Side-chain changes in a nanobody against a bacterial DUF3761 domain-containing protein

The nanobody covers a surface of the DUF3761 domain-containing protein formed by an alanine- and proline-rich segment near the N-terminus, adjacent strands bearing tyrosine and small polar residues, and a partly hydrophobic patch toward the C-terminus. Both its framework and its complementarity-determining regions (CDRs) meet this surface.

Target sequence: MSVAAQTPAAQPVAKQGACPSGYHSSGNYCTPSSANARFALPHVGSCPSGYHTSGAYCLASSGGAKAAIVKSGSCPSGYHTSGAYCLRN

Starting nanobody: EVQLQASGGGLVQAGGSLRLSCAASRSLFSFEAMGWYRQAPGKQRELVASIFRDGETAYPDSVKGRFAISRDNAENTVYLQMNSLKPEDTAVYYCNTLDKRGRQFWGQGTQVTVSS

A model of the two together, with the target as the first chain:
Amino acid sequence: MSVAAQTPAAQPVAKQGACPSGYHSSGNYCTPSSANARFALPHVGSCPSGYHTSGAYCLASSGGAKAAIVKSGSCPSGYHTSGAYCLRN
Amino acid sequence: EVQLQASGGGLVQAGGSLRLSCAASRSLFSFEAMGWYRQAPGKQRELVASIFRDGETAYPDSVKGRFAISRDNAENTVYLQMNSLKPEDTAVYYCNTLDKRGRQFWGQGTQVTVSS
Repeated sequence: MSVAAQTPAAQPVAKQGACPSGYHSSGNYCTPSSANARFALPHVGSCPSGYHTSGAYCLASSGGAKAAIVKSGSCPSGYHTSGAYCLRN
Repeated sequence: EVQLQASGGGLVQAGGSLRLSCAASRSLFSFEAMGWYRQAPGKQRELVASIFRDGETAYPDSVKGRFAISRDNAENTVYLQMNSLKPEDTAVYYCNTLDKRGRQFWGQGTQVTVSS
């Protein structure tokens, strides 16, 4: 049973130079160092609503940011297009 | 679509060990990363272990040296070995997977309770 999206747990993101604040380098990835790490996406275009640019990443600005993924073709069910991203409804 | 079944939780005394398992409904090679998160009441869900497609692993400092993630690709199963458990490790533990786009898929949680 699907529910409305909440700010997702911070997850590993492909490393693009320096890792975002709250992450540590693990080979080709940046991995959250603690629960305080903000959810991050690669910066591939204008950041989706609820996110801000931080170096090579889009970081969730607050607890109100919804789940987002990098768009590749059509967005999955339960998401809508937001520029270069799919943003959870 | 992706189904993840976590098991192995329970009650254990401080200093003890537990091993969690997470069986996936697909080949583990279809995912960019697999991981374990935990959530205690009133706290945010926290990543405690990741294993990437290439076999590299990552841990936050709070569990580094005590937890070890591994996988069995033939069984489509990811494991979390938890040693030297502390009461602060008490939480519901969730396994997840991450596809190449960054989409998260979650299993149901398994309770781990560490008594002092």

All structures and effects described here are computational predictions, assessed at the interface rather than measured. Numbering is sequential along each chain, with no antibody scheme, and residues belong to the binder unless marked as the target's. Each candidate is made from and compared with the working design, initially the starting nanobody.

1. Phe52 to Met in CDR2, with Leu98 to Phe in CDR3, is predicted to bind worse. Met52 still rests against target Pro12 and Tyr29, and Phe98 reaches target Pro12 as well as Gln11. However, Glu32 loses its hydrogen bond to target Tyr29, which may outweigh the added contact.

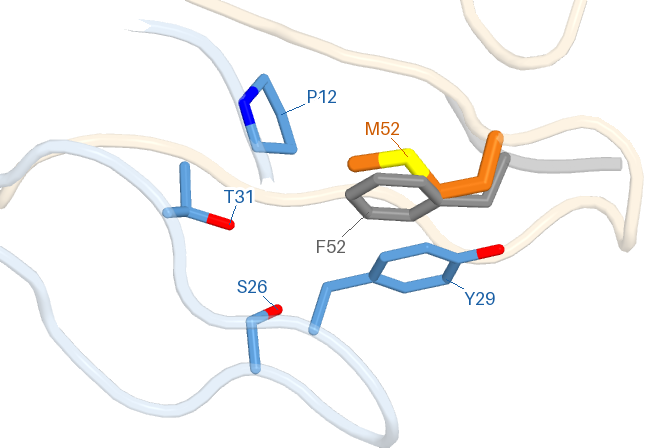
Phe52 to Met near target Pro12 and Tyr29, with the old side chain gray, the new one orange and target residues blue. Throughout, dashed lines are the polar contacts of just the one model drawn; only those that persist from model to model count as bonds in the text.

2. Glu32 to Asp in CDR1, with Leu98 to Tyr, is expected to give a weaker binder. Aspartate, one carbon shorter, gives up the hydrogen bond and packing with target Tyr29, although Glu56 now meets that ring. The larger Tyr98 finds no partner beyond target Gln11.

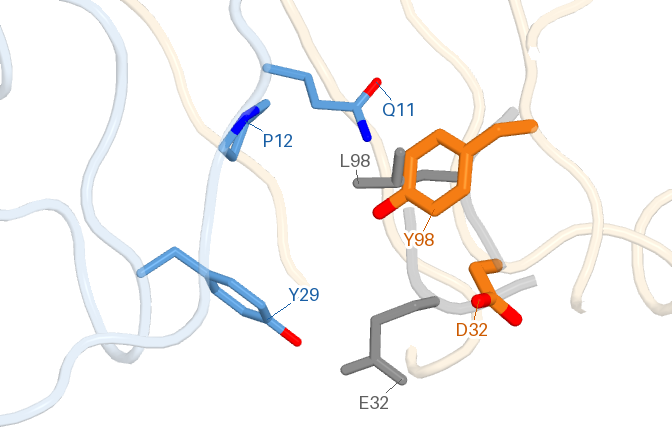
Leu98 to Tyr and Glu32 to Asp, with target Gln11, Pro12 and Tyr29.

3. Glu32 to Leu, Phe52 to Met, Ala58 to Leu and Arg103 to Glu are together predicted to be advantageous. In CDR2, Leu58 extends beyond target Thr31 to Pro12, Ser26 and Tyr29. Leu32 leaves target Tyr29, but Asp54 takes over as its hydrogen-bond partner. In CDR3, Glu103 trades target Ile69 and Pro76 for Tyr79. Broader CDR2 packing may contribute, though no change is isolated. This becomes the working design.

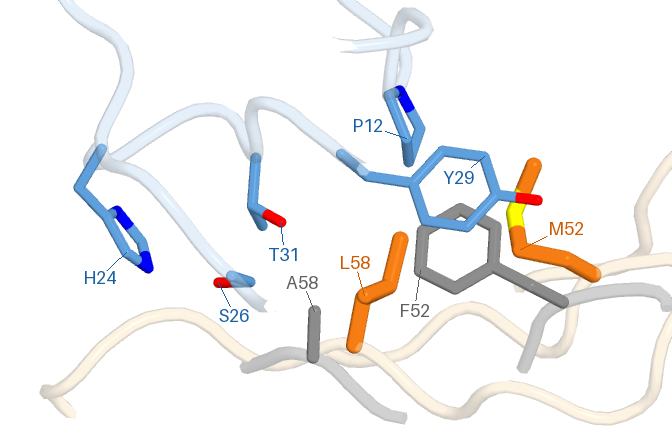
Ala58 to Leu and Phe52 to Met, with target Pro12, Ser26, Tyr29 and Thr31.

4. Met52 to Glu, Arg53 to Ile, Leu58 to Ile and Lys100 to Arg are predicted to be very damaging. No reliable complex emerges, so the new contacts are unknown. Arg53 and Lys100 have no steady partners in the working design, whereas Met52 lies against target Pro12 and Tyr29, where a charge may be costly to bury.

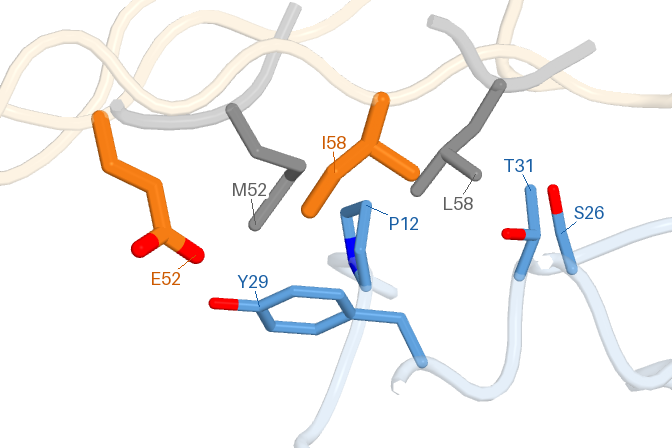
Leu58 to Ile and Met52 to Glu, beside target Pro12 and Tyr29.

5. With Phe31 to Leu, Met52 to Leu, Leu58 to Ile and Gly102 to Tyr, the nanobody is predicted to bind far worse. Its placement becomes uncertain. Altered branching at positions 52 and 58 might disturb the fit around target Pro12 and Tyr29, but the cause is unresolved.

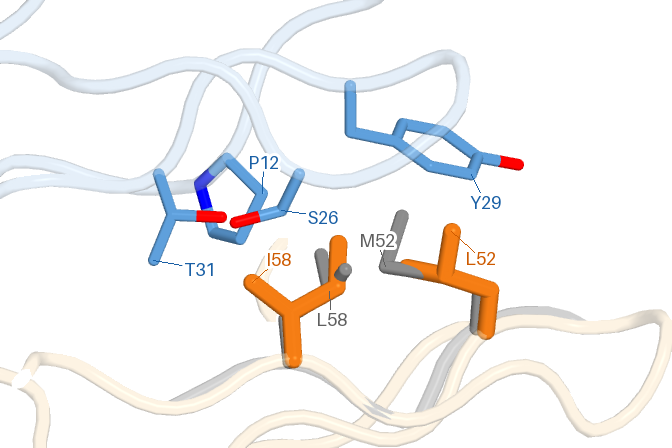
Leu58 to Ile and Met52 to Leu, overlaid on the earlier pose near target Pro12 and Tyr29.

6. Ser50 to Arg, Glu56 to Leu, Leu58 to Tyr and Leu98 to Arg are expected to give a much weaker binder. The model settles on no dependable arrangement. Long, charged arginines replace residues lying against target Pro12 and Gln11, so crowding is plausible.

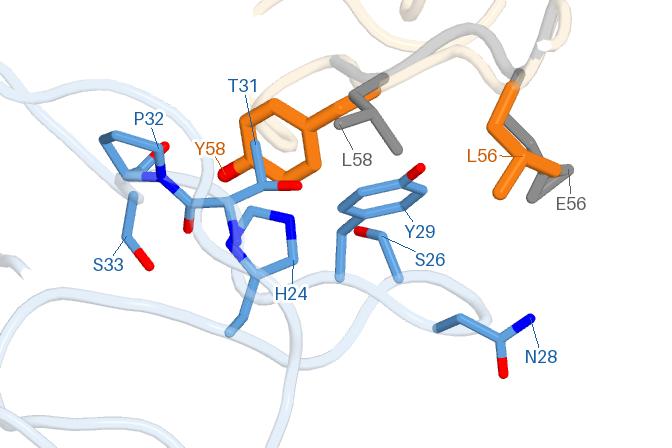
Leu58 to Tyr and Glu56 to Leu, overlaid on the earlier pose near target Ser26, Tyr29 and Thr31.

7. Glu56 to Thr, Leu98 to Ile and Gly102 to Tyr are predicted to be helpful. Thr56 and Ile98 retain contact with target Tyr29 and Gln11, respectively. Where glycine only grazes target Ile69, Tyr102 lies against target Gln11, Val13, Leu41 and Pro42, and Arg101 gains a backbone hydrogen bond with target Val70. Covering this largely nonpolar patch with a ring is a likely source of the gain. All three changes are carried forward.

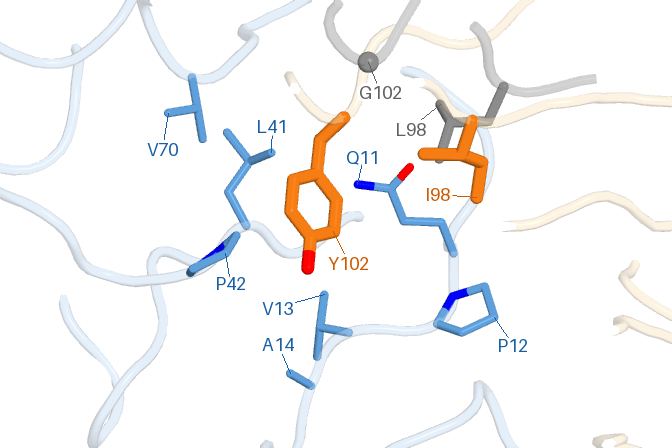
Gly102 to Tyr and Leu98 to Ile, with target Gln11, Val13, Leu41 and Pro42.

8. Leu58 to Trp, Tyr102 to Arg and Gln104 to Ser are predicted to be very harmful. The nanobody cannot be placed reliably. Arginine may suit the tyrosine's nonpolar patch poorly, and serine may be too short to keep glutamine's hydrogen bonds to target Gln11 and the Ala9 backbone.

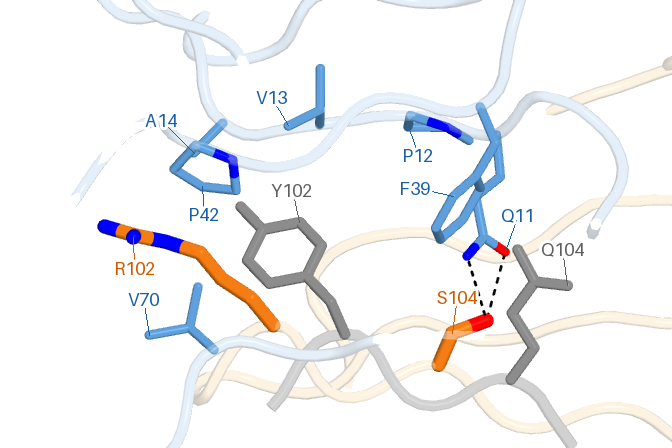
Tyr102 to Arg and Gln104 to Ser, near target Gln11, Val13 and Pro42.

9. The candidate with Ser50 to Pro, Met52 to Tyr, Ile98 to Thr and Tyr102 to Met is predicted to bind worse. Thr98 gains a hydrogen bond to target Gln11, but the nanobody shifts, and Met102 misses target Val13, Leu41 and Pro42. Framework Tyr37 also loses its hydrogen bond to the target Ala10 backbone. The new contacts apparently fail to offset these losses.

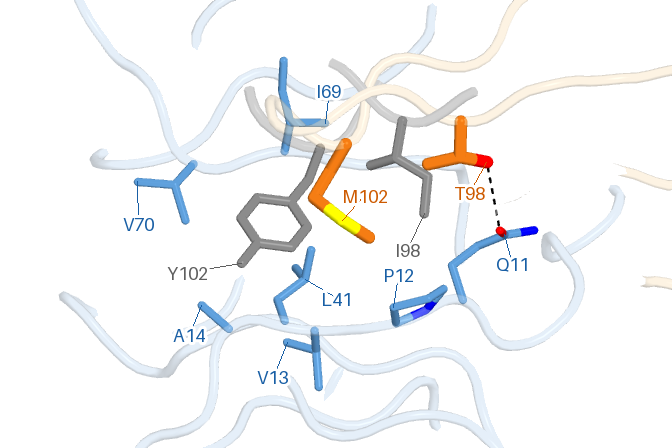
Tyr102 to Met and Ile98 to Thr, near target Gln11, Pro12 and Ile69.

10. Leu58 to Trp, Tyr59 to Val, Ile98 to Asp and Tyr102 to Ala are expected to weaken binding greatly. No trustworthy complex is obtained. Alanine probably cannot span the surface that tyrosine covers, and aspartate puts a charge where isoleucine lies against target Gln11.

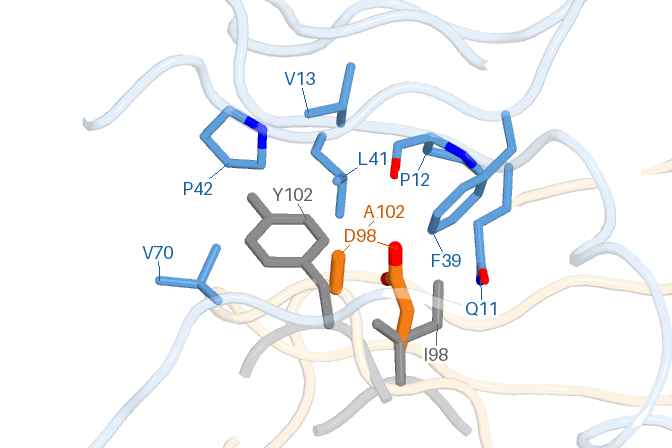
Tyr102 to Ala and Ile98 to Asp, with target Gln11, Val13 and Leu41.

11. Thr56 to Asn, Arg101 to Gln, Tyr102 to Met and Gln104 to Ile are predicted to be strongly damaging. Gln101 keeps the backbone pairing with target Val70, and Met102 still reaches target Val13 and Leu41. Nonpolar Ile104, however, cannot reproduce the hydrogen bonds to target Ala9 and Gln11. The nanobody moves, and Tyr37 leaves target Ala9 and Ala10 for Gln11, suggesting a poorer fit along this segment.

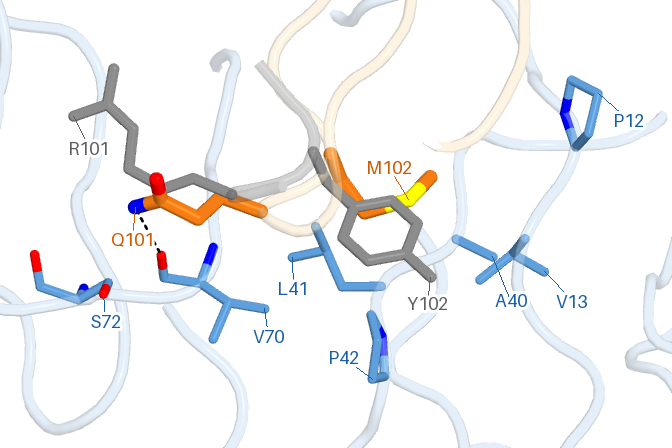
Tyr102 to Met and Arg101 to Gln, with target Val13, Leu41, Val70 and Ser72.

12. With Thr57 to Ile, Leu58 to Ala and Tyr102 to Gly, a much weaker binder is expected. Ala58 retains only target Thr31, Gly102 merely brushes target Gln11 and Ile69, and Arg101 loses its backbone bond to target Val70. A new hydrogen bond from the Ile57 backbone to target Ser26 seems insufficient compensation.

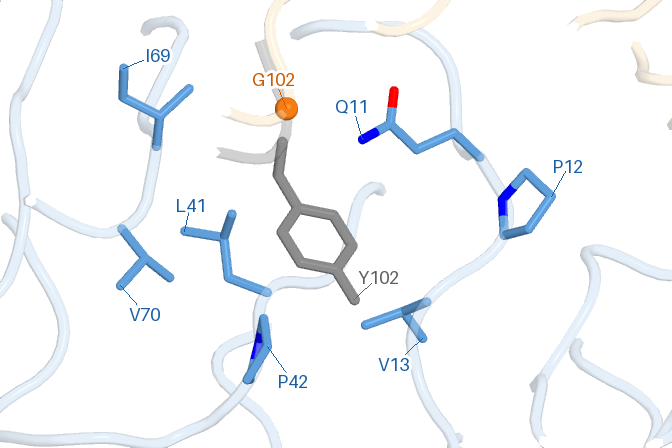
Tyr102 to Gly, with target Gln11, Val13, Leu41 and Pro42.

13. Asp54 to Arg, Thr57 to Ala and Tyr102 to Gly are predicted to be highly harmful. The binding arrangement is uncertain. Removing both the Tyr102 ring and the aspartate that hydrogen-bonds to target Tyr29 may loosen CDR3 and CDR2 at once.

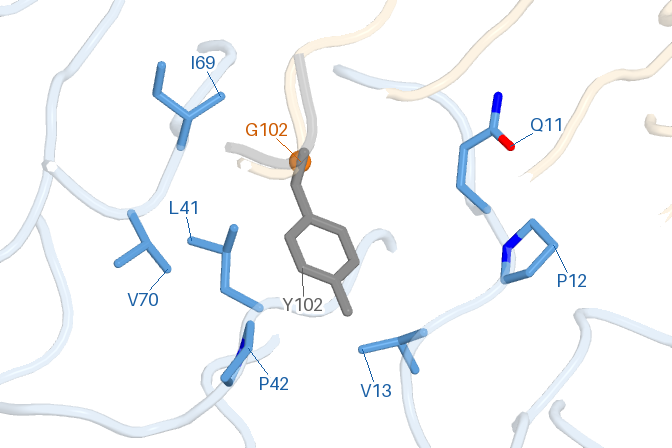
Tyr102 to Gly, near target Val13, Leu41, Ile69 and Val70.

14. Combining Thr56 to Asn, Leu58 to Gly, Ile98 to Leu and Tyr102 to Gly gives a candidate predicted to bind worse. Both glycines surrender most of their predecessors' packing, and the backbone bond between Arg101 and target Val70 again disappears. New hydrogen bonds from Asn56 and the Thr57 backbone to target Ser26 may soften the loss.

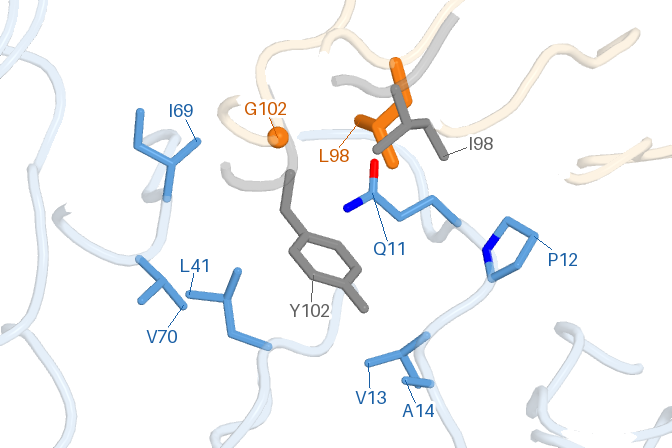
Tyr102 to Gly and Ile98 to Leu, with target Gln11, Val13 and Ile69.

15. Ser50 to Ile, Met52 to Phe, Ile98 to Phe and Tyr102 to Phe are expected to give a far weaker binder. The nanobody shifts, Phe102 makes only glancing contact with target Gln11 and Ile69, and positions 52 and 54 both leave target Tyr29. The missing tyrosine hydroxyl may matter, but so may the added bulk elsewhere.

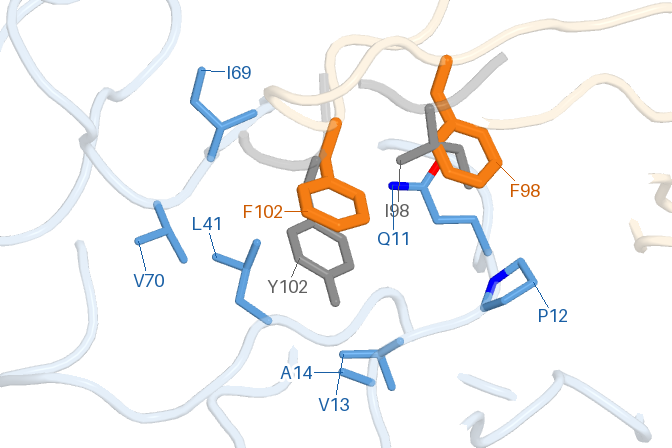
Tyr102 to Phe and Ile98 to Phe, near target Gln11, Pro12 and Ile69.

16. Leu58 to Ala with Glu103 to Met is predicted to bind better. Met103 keeps contact with target Ile69 and adds Tyr79, a pair well suited to a flexible nonpolar chain. Ala58 retains only target Thr31, Thr56 moves from target Tyr29 to Ser26, and Asp54 loses its hydrogen bond to target Tyr29. Methionine plausibly outweighs these losses, though its effect is not isolated. This becomes the working design.

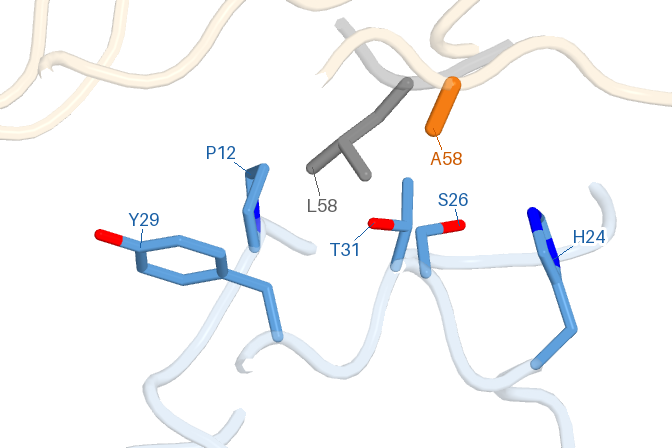
Leu58 to Ala, with target Pro12, Ser26, Tyr29 and Thr31.

17. Met52 to Thr and Asp54 to Gln are predicted to be severely damaging. No convincing placement is found. Asp54 only skims target Asn28 and Tyr29 in the working design, so losing methionine's reach across target Pro12 and Tyr29 is the likelier explanation.

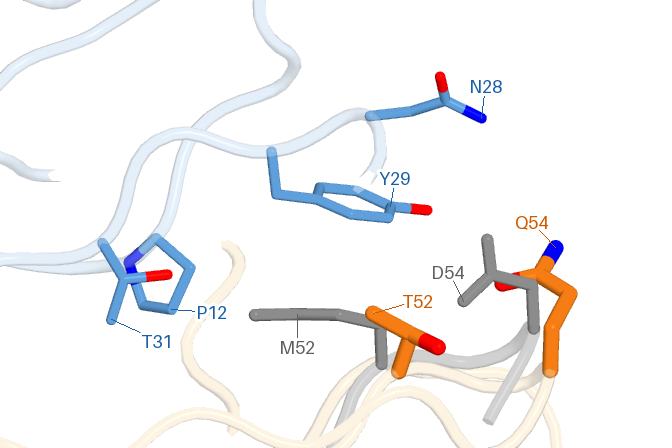
Asp54 to Gln and Met52 to Thr, overlaid on the earlier pose near target Pro12, Asn28 and Tyr29.

The best design overall is candidate 16, which has a confidently modelled interface and is predicted to bind far better than the starting nanobody. It differs from the start by carrying Leu32, Met52, Thr56, Ile98, Tyr102 and Met103.

Final sequence: EVQLQASGGGLVQAGGSLRLSCAASRSLFSFLAMGWYRQAPGKQRELVASIMRDGTTAYPDSVKGRFAISRDNAENTVYLQMNSLKPEDTAVYYCNTIDKRYMQFWGQGTQVTVSS

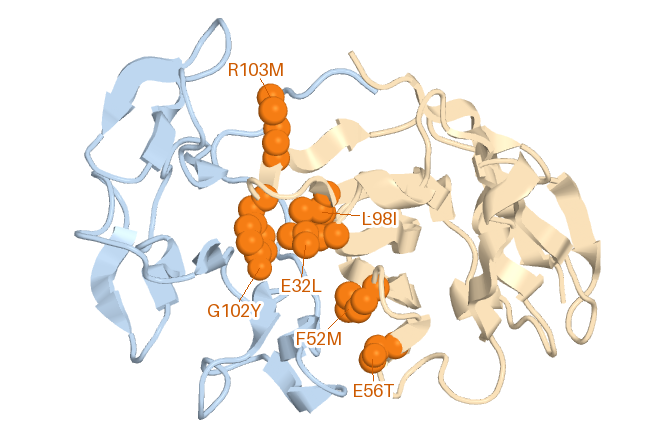
The final complex, with the target pale blue, the binder pale orange and side chains that differ from the start as orange spheres.

Against this target, the predictions favor a CDR3 that combines nonpolar packing with hydrogen bonds to the target backbone. Tyr102 covers target Gln11, Val13, Leu41 and Pro42 and, in the final model, bonds to the target Ala14 backbone. Every candidate replacing it fares worse, though always with other changes, and candidate 5 shows that it is not sufficient. Alongside it, the favored design has nonpolar Met103 against target Ile69 and Tyr79, aliphatic Ile98 against target Gln11, polar Gln104 bonding to target Ala9 and Gln11, and the Arg101 backbone paired with target Val70.

In CDR2, the predictions favor methionine at position 52 against target Pro12 and Tyr29, at least in this combination, while small residues suffice at positions 56 and 58. Framework Tyr37, Leu47 and Trp106 support the target's Ala9 to Pro12 segment. Combinations that introduce charge at positions 52 or 98, put isoleucine or a large aromatic at 58, or remove the hydrogen bonds of Gln104 are predicted to be harmful, although each such change is seen only alongside others.